User: What is the target, and where is the site?

Model: It is a T9SS type A sorting domain-containing protein from an unclassified Aureispira, possibly just one domain of it. The site spans several strands and their adjoining loops.

User: The binder is an antibody Fv, numbered sequentially along each chain. I label its residues heavy or light, and unlabelled residues belong to the target.

Target: MMDLSYELPEGLEKGQLVVTSTTGARMTQVALRNNVGQLTLNTKEWVSGIYFATLFCEGQEAKVFKIVIQK

Starting design: VH: DVKLQESGGGSVKLGGSLKLSCVVSGFTFSDYQMSWVRQTPEKRLELVAVINKDGSSTYYPDNVKGRFTISRDNAENTLYLQMSSLKSEDTALYYCARFLYIGGFLYYWGQGTSVTVSS VL: DIQLTQSPASLAVSLGQRATISCRASQSRSKNGKISVHWYQHKPGQPPKLLIKYDSILDSGVPARFSGSGSGTDFTLNIHPVEEEDTATYYCQHFYDLIITFGGGTKLEIK

This is the structural model for those sequences.
């Protein structure tokens, strides 16, 4: 399990979070419905490695950040 | 505004060579991977080549590997495709496209340049 | 490698009605994850345009009458209501490890 805190840019109230592996496989995709919030990712089935989280707001990549899973 | 402008297409005989160019503007060219994609006369879209930000890594499908070379000049904001040993199946409309590796998106495409390979 | 099969190859839809375009993948999982598709619109005389990312995320500026969904191996692009300017060929696309795969395309006409 992994907890994430987030804040959408410019006061926006809607977004999407997509997490992919380094080869592009989709791990999760979650709608975000608040400007600021928290969510929990179930990482139980994820192998150790690097993942990329992309925050989409208004159809555009607002932020890309790295997630490292160590098991 | 993002703009991609292909050039260098034309008619060429079997076994011939042709070099395509794509001049870009409206974004920091050196920050993005780039690709060439072609549309066949049958209206199929096919990946032709991908190049990373600094040109140090490339990818080609088997049907063009060894015959086509993708390259870039980041100082001139220009992407290239050198085509050699051209075959009839290489007849297509060739697009330059901005590639985002993380998602594999082709966000922006040029108008395309036409290549006709004839006997 | 994943193959993408689009259906139908062409369809004609009355103005204001719903167009439904299907994309089926040859397998439901990539190693260490699930597959997703992106959708493109290609109008005659124009460059292809990205419409939808990751099954359902509309690209910026794409009208809300476009929508996408997907589950397992089955992915769908919906257009409702269909307008005159939607005459185009639509392609689904998958990406894995620098390999880009397109579906065969679906031509939409307004009858």
């Amino acid at each position: 399990m992994m907890d994430l805190s987030y804040e959408l840019p410019e006061g926006l109230e809607k977004g999407q979070l997509v997490v992919t592996s380094t080869t592009g496989a989709r791990m999760t995709q979650v709608a975000l419905r608040n400007n600021v919030g928290q969510l929990t990712l179930n990482t139980k089935e994820w192998v150790s490695g690097i993942y990329f989280a992309t925050l989409f707001c208004e159809g555009q990549e607002a932020k890309v950040f790295k997630i490292v899973i160590q098991k | 505004d993002v703009k991609l402008q292909e050039s260098g297409g034309g008619s060429v005989k079997l076994g011939g060579s042709l070099k395509l160019s794509c001049v870009v503007s409206g974004f920091t060219f050196s920050d993005y991977q780039m690709s060439w994609v072609r549309q066949t006369p049958e209206k199929r879209l096919e990946l032709v080549a991908v190049i990373n930000k600094d040109g140090s890594s490339t990818y080609y499908p088997d049907n063009v590997k060894g015959r086509f070379t993708i390259s870039r000049d980041n100082a001139e904001n220009t992407l290239y495709l050198q085509m050699s040993s051209l075959k009839s199946e290489d007849t297509a409309l060739y697009y330059c496209a901005r590639f985002l590796y993380i998602g594999g998106f082709l966000y922006y495409w040029g108008q395309g340049t036409s290549v006709t390979v004839s006997s | 490698d994943i193959q993408l099969t689009q259906s139908p190859a062409s369809l004609a839809v009355s103005l204001g009605q719903r167009a439904t375009i299907s994309c089926r993948a040859s397998q439901s999982r990539s190693k260490n994850g699930k597959i997703s598709v992106h959708w493109y619109q290609h109008k005659p005389g124009q460059p292809p345009k990205l419409l939808i990312k990751y099954d359902s995320i509309l690209d910026s500026g794409v009208p809300a009458r476009f929508s996408g969904s997907g589950s397992g191996t089955d992915f769908t692009l919906n257009i409702h209501p269909v307008e005159e300017e939607d005459t185009a060929t639509y392609y689904c696309q998958h990406f894995y490890d620098l390999i880009i795969t397109f579906g065969g395309g679906t031509k939409l006409e307004i009858k």

How should I read the outcomes?

Model: Every structure and outcome here is computed, and none has been checked by experiment. Each round is compared with the reference, the best design so far.

User: The first round is light S30P + N32G + D97N. Light S30 grazes A25, light N32 lies against M27 and hydrogen-bonds to Y51, and light D97 rests on T23 with a backbone-to-backbone hydrogen bond. What happens?

Model: The calculation strongly disfavors it, and the binder has no reliable placement. Glycine cannot make the side-chain bond to Y51, and proline may reshape CDR-L1, but their effects cannot be separated.

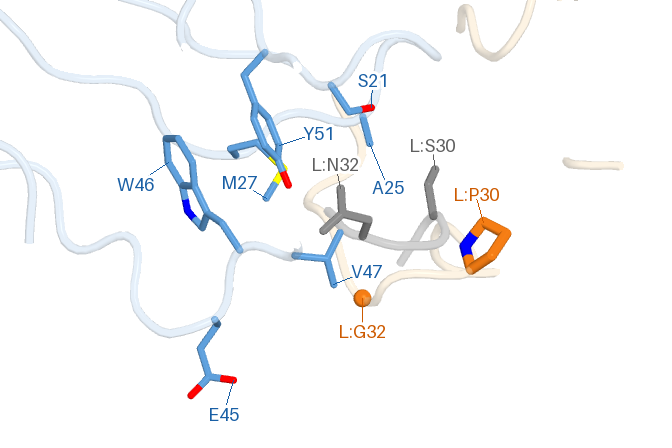
Light N32G + S30P overlaid on the reference pose near A25, M27 and Y51, with old side chains gray, new ones orange and target residues blue. In every panel, a dashed line is a polar contact in that particular model; the discussion ignores those that don't recur across predictions.

User: What about light L58D + F95V? Light L58 only brushes G59, while light F95 covers G24.

Model: This pair is also strongly disfavored, leaving the pose uncertain. Glycine exposes flat backbone that suits an aromatic ring, which valine may be too short to replace. The added charge could matter too.

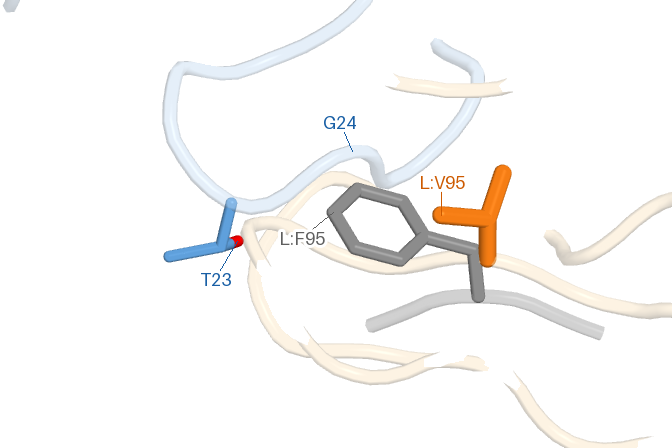
Light F95V overlaid on the reference pose beside T23 and G24.

User: Next is heavy L100F + I102K with light N32F. Heavy L100 contacts E61, heavy I102 sits against F52, and light N32 meets M27 and Y51.

Model: The combination is disfavored. Both heavy-chain residues keep their partners and add V64, but light F32 leaves M27 and Y51 for V47, and heavy Y101 loses its hydrogen bond to the T22 backbone. The lost bonds may outweigh the extra packing.

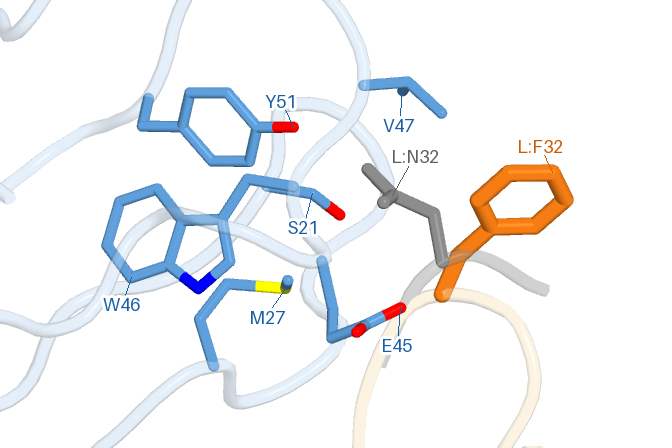
Light N32F among M27, V47 and Y51.

User: And light Y54R + Y96F? Light Y54 lies across V18, T20 and F56, with its backbone bonded to Q29. Light Y96 leans on T23.

Model: The calculation disfavors this by a wide margin and cannot place the binder with confidence. Charged arginine seems a poor match for that largely nonpolar patch, though the hydroxyl removed from light Y96 may contribute.

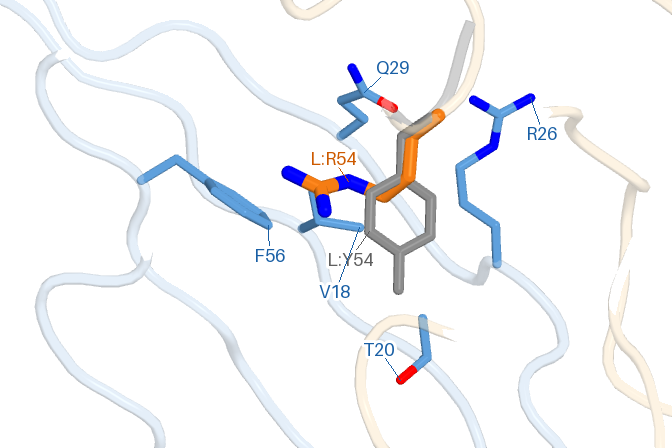
Light Y54R overlaid on the reference pose near V18, T20 and F56.

User: How does light D59Y + Y96T fare? Light D59 skims G59 and Q60, and light Y96 contacts T23.

Model: It is strongly disfavored, with no dependable pose. Removing the ring beside T23 or adding bulk near the G59 loop could each be responsible.

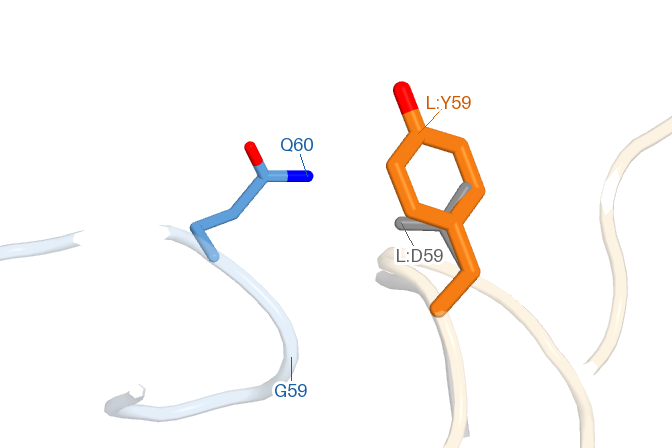
Light D59Y overlaid on the reference pose by G59 and Q60.

User: Consider heavy L100H with light D59M. The old residues lie against E61 and at the edge of G59 and Q60, respectively.

Model: Again the result is heavily disfavored and the placement unresolved. The modest original contacts do not explain so large a loss.

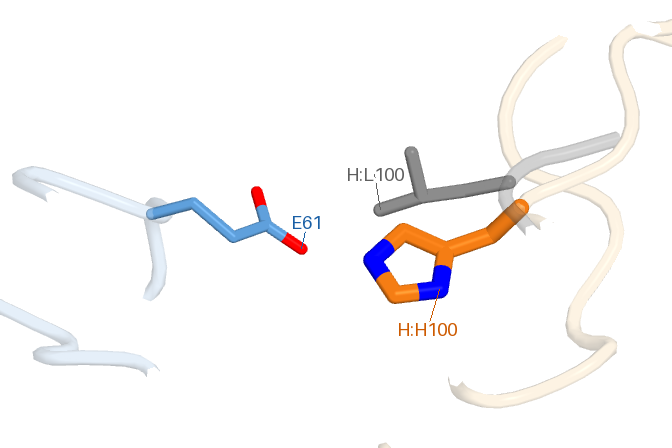
Heavy L100H overlaid on the reference pose next to E61.

User: Now take heavy Y107V with light D55E + L58Q. Heavy Y107 touches and hydrogen-bonds to E61, light D55 forms a salt bridge with R26, and light L58 grazes G59.

Model: These are disfavored by the calculation. The salt bridge and the faint G59 contact survive, but heavy V107 has no stable partner. Light N32 also slips off M27, light S36 off R26, and the light Y54 backbone off Q29. Perhaps the longer glutamate shifts the neighboring loops.

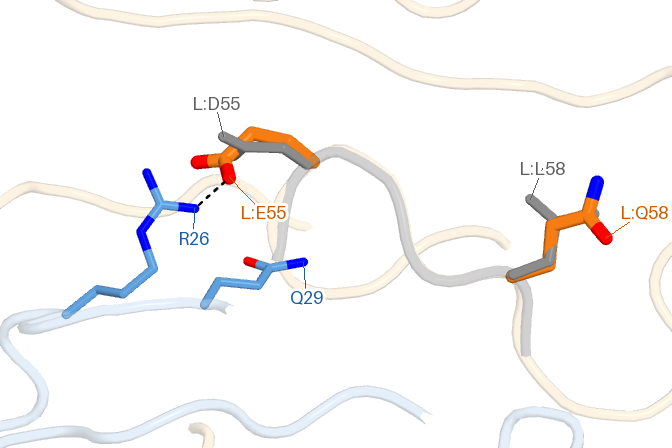
Light D55E + L58Q with R26 and Q29.

User: What of light Y54K + L58Y + Y96F? Light Y54 covers V18, T20 and F56, light L58 brushes G59, and light Y96 meets T23.

Model: The set is strongly disfavored, and no trustworthy pose emerges. It resembles the arginine round, with a positive charge replacing the ring over F56, but both rounds include light Y96F, so the cause stays ambiguous.

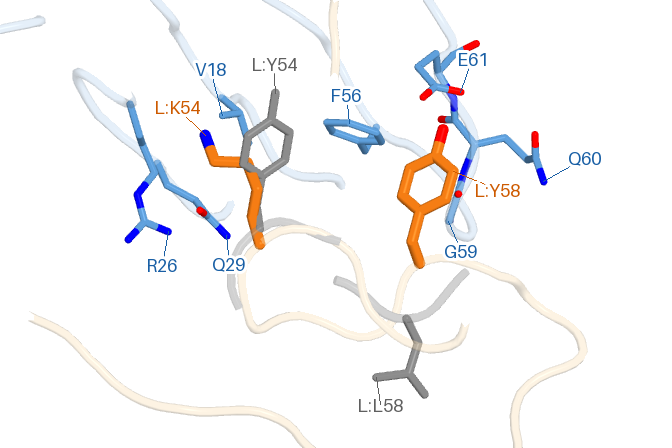
Light Y54K + L58Y overlaid on the reference pose near V18, F56 and G59.

User: Then comes light N32R + D55E + F95V. Their present partners are M27 and Y51 for the first, R26 for the second and G24 for the third.

Model: The calculation sharply disfavors the trio. Light E55 holds the salt bridge, but light R32 moves to V47 and light V95 scarcely reaches T23 and G24. Heavy I102 gains V64, while heavy Y101 loses its T22 bond and heavy Y107 leaves E61. Losses on both chains suggest that the whole Fv sits differently.

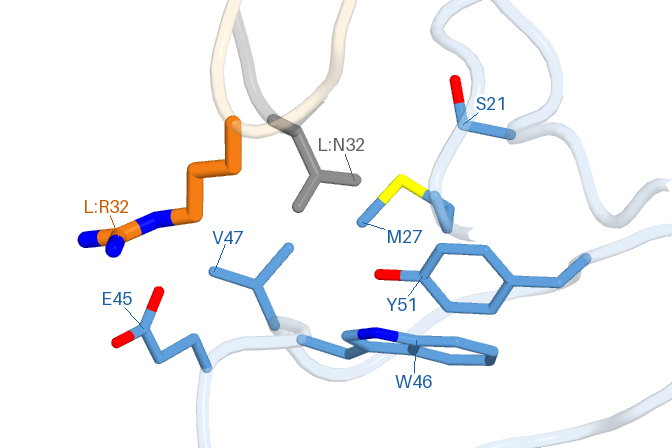
Light N32R near M27, V47 and Y51.

User: And light N32G + Y54F + D97Y? These replace the residues at M27 and Y51, on the V18, T20 and F56 patch, and against T23.

Model: They are strongly disfavored, with the pose in doubt. Phenylalanine preserves the ring, but with two other contact residues changed, this says little about whether the tyrosine hydroxyl matters.

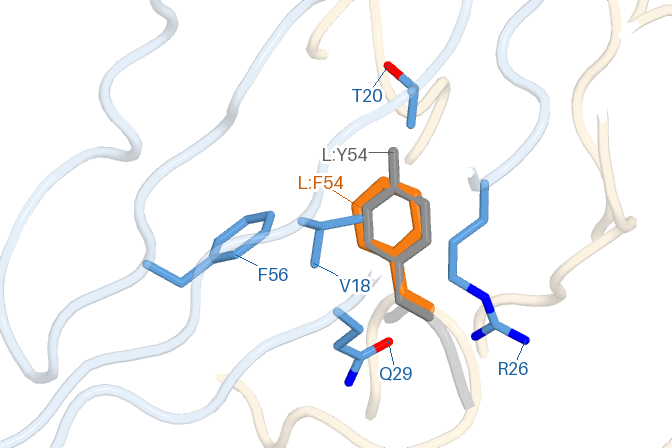
Light Y54F with V18, T20 and F56.

User: Suppose heavy Y107R joins light Y54R. The first tyrosine bonds to E61, and the second covers V18, T20 and F56.

Model: That is greatly disfavored, and the binder finds no convincing position. Arginine could in principle pair with E61, but nothing shows it doing so. Light Y96 is intact this time, which strengthens the suspicion that losing light Y54 is costly.

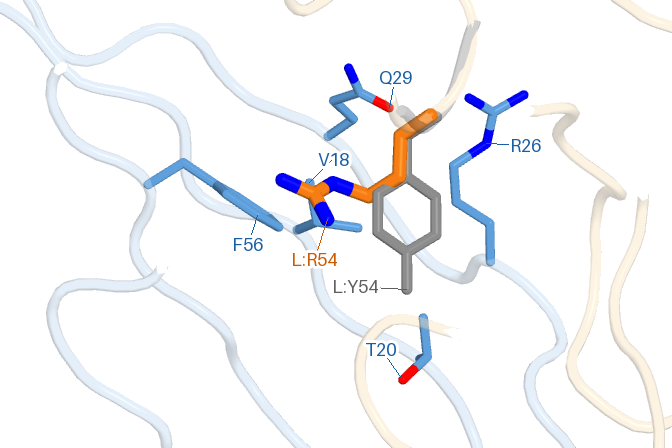
Light Y54R overlaid on the reference pose among V18, T20, R26 and F56.

User: What about heavy I102P with light I35L + S56T? Heavy I102 contacts F52, the light I35 backbone bonds to R26, and light S56 hydrogen-bonds to Q29.

Model: This is favored by the calculation, and all three substitutions enter the reference. Heavy P102 touches both F52 and V64, and heavy Y101 gains F52. Light T56 keeps the Q29 bond, and light I57 adds packing there. Light L35 and light S36 now only graze R26, but the light Y54 backbone switches its bond from Q29 to R26. Proline may steady CDR-H3 against the nonpolar surface, though no substitution can be credited alone.

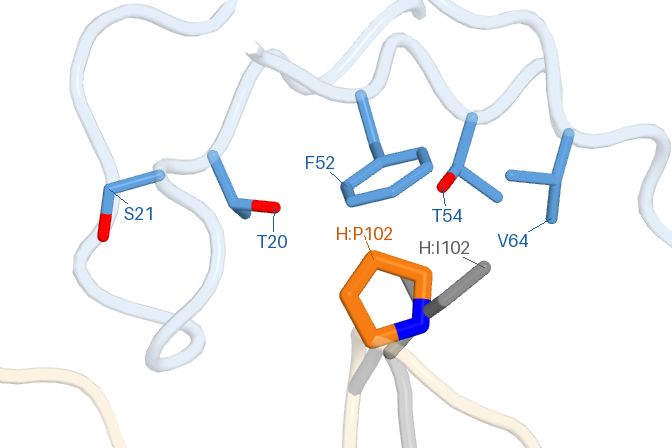
Heavy I102P beside F52, T54 and V64.

User: From there, how does light D55E + D97E do? Light D55 pairs with R26, and light D97 has both packing and a backbone bond with T23.

Model: The calculation disfavors it. The salt bridge and backbone bond persist, and light Y96 gains A25, but light E97 no longer nestles against T23 and light I57 loses Q29. With the charges unchanged, side-chain length is the likely problem.

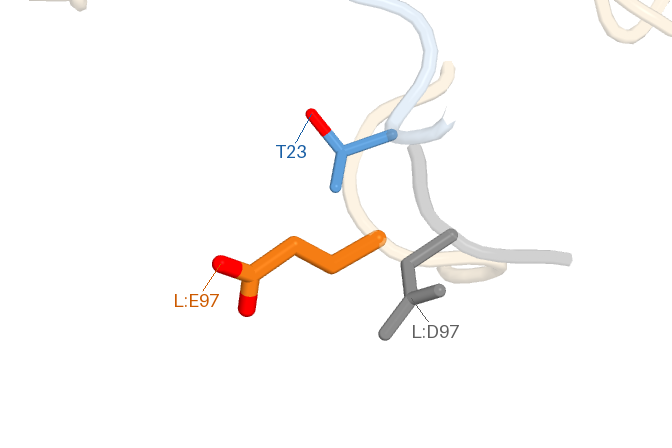
Light D97E next to T23.

User: Next is heavy Y107S with light S36T. In this reference, heavy Y107 has no persistent target contact and light S36 skims R26.

Model: The calculation is essentially indifferent, so the reference stands. Heavy S107 also lacks a steady partner, and light T36 sits more fully against R26. The tyrosine appears dispensable in this pose, and the added packing brings no clear net gain.

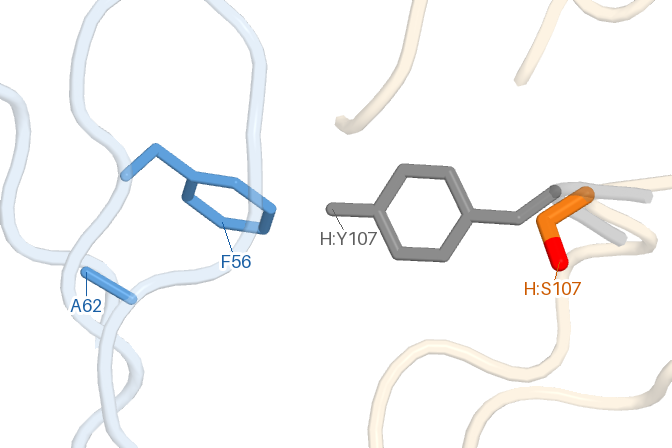
Heavy Y107S near F56 and A62.

User: And heavy Y101M with light K53V + I57Q? Heavy Y101 bonds to the T22 backbone and rests on F52. Light K53 contacts F56, and light I57 touches Q16, Q29 and F56.

Model: These are strongly disfavored. Heavy M101 merely brushes T22 and V64. Light V53 keeps F56, and light Q57 keeps Q16 and F56 but loses Q29. Methionine offers neither ring nor hydroxyl, so the loss of the tyrosine's two roles is a plausible cause.

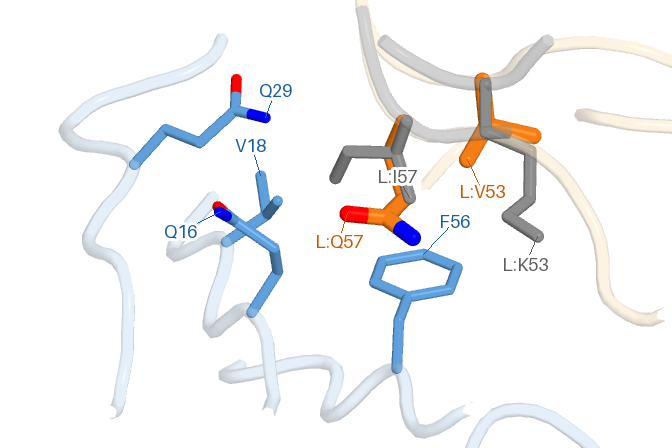
Light I57Q + K53V with Q16, Q29 and F56.

User: What happens with heavy L100F and light K53L? Heavy L100 now just grazes A62 and V64, and light K53, a framework residue, lies against F56.

Model: The pair is favored and carried into the reference. Heavy F100 fits against T54, A62 and V64, while light L53 keeps F56. The larger ring probably fills spare room, and leucine offers nonpolar contact without a charge. Heavy L100F also appeared in a disfavored round, so its value may depend on the accompanying residues.

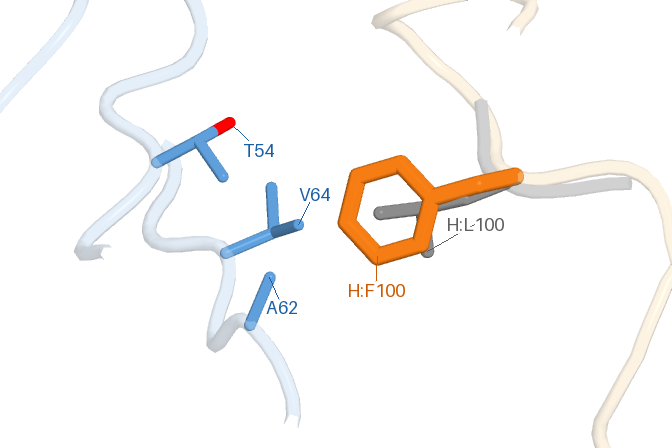
Heavy L100F with T54, A62 and V64.

User: Now consider heavy P102K with light Y54N + D55N. Heavy P102 contacts F52 and V64, light Y54 covers V18, T20 and F56, and light D55 pairs with R26.

Model: The calculation strongly disfavors this and yields no reliable pose. Two nonpolar contacts become polar or charged, and the charge facing R26 disappears. Any of these could hurt.

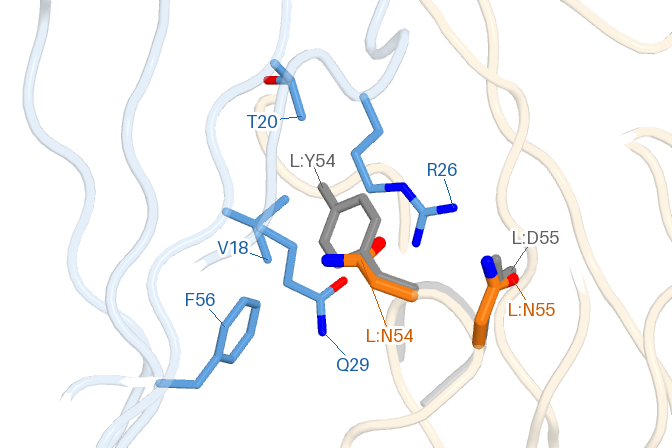
Light Y54N + D55N overlaid on the reference pose near V18, R26 and F56.

User: How about heavy Y101I with light S60K? Heavy Y101 engages T22 and F52, and light S60 hydrogen-bonds to the G59 backbone.

Model: It is disfavored. Heavy I101 only skims V64, and light K60 touches G59 without the bond. Light G61 loses its backbone bond to E58, although light N32 gains one to the V47 backbone. Both substitutions remove a hydroxyl, which likely costs polar anchoring.

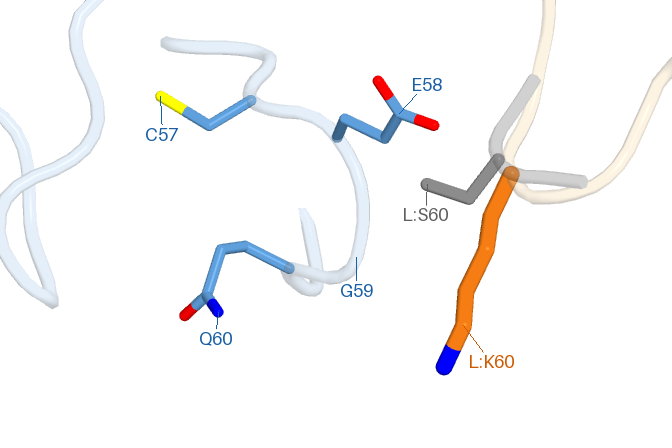
Light S60K beside E58, G59 and Q60.

User: Which design is best overall?

Model: The one carrying heavy L100F + I102P and light I35L + K53L + S56T. The calculation strongly favors it over the start and models its interface confidently.

Final design: VH: DVKLQESGGGSVKLGGSLKLSCVVSGFTFSDYQMSWVRQTPEKRLELVAVINKDGSSTYYPDNVKGRFTISRDNAENTLYLQMSSLKSEDTALYYCARFFYPGGFLYYWGQGTSVTVSS VL: DIQLTQSPASLAVSLGQRATISCRASQSRSKNGKLSVHWYQHKPGQPPKLLILYDTILDSGVPARFSGSGSGTDFTLNIHPVEEEDTATYYCQHFYDLIITFGGGTKLEIK

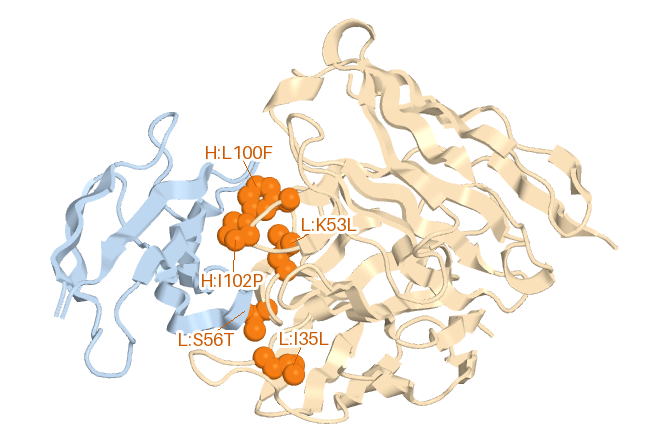
The final complex, with the target pale blue, the binder pale orange and side chains that differ from the start as orange spheres.

User: So what does this target want from a binder?

Model: The predictions favor nonpolar cover for its strands. Heavy F100 and P102 supply a ring and a compact, rigid residue over F52, T54, A62 and V64. Heavy F105 and light L53, Y54 and I57 surround F56, while the aromatic light F95 and Y96 cover G24 and T23.

Around that packing, they favor well-fitted polar partners: heavy Y101 for the T22 backbone, light N32 for Y51, light D55 for R26, and small hydroxyl residues at light 56 and 60 for Q29 and G59. Heavy Y32 and R98 engage E61, and the backbones of light K34 and D97 bond to R26 and T23.

The predictions argue against replacing light Y54, light N32 or heavy Y101, shrinking the rings at light 95 and 96, or lengthening the aspartates at light 55 and 97. Each was disfavored whenever tried, but always alongside other substitutions, so these are patterns rather than isolated effects.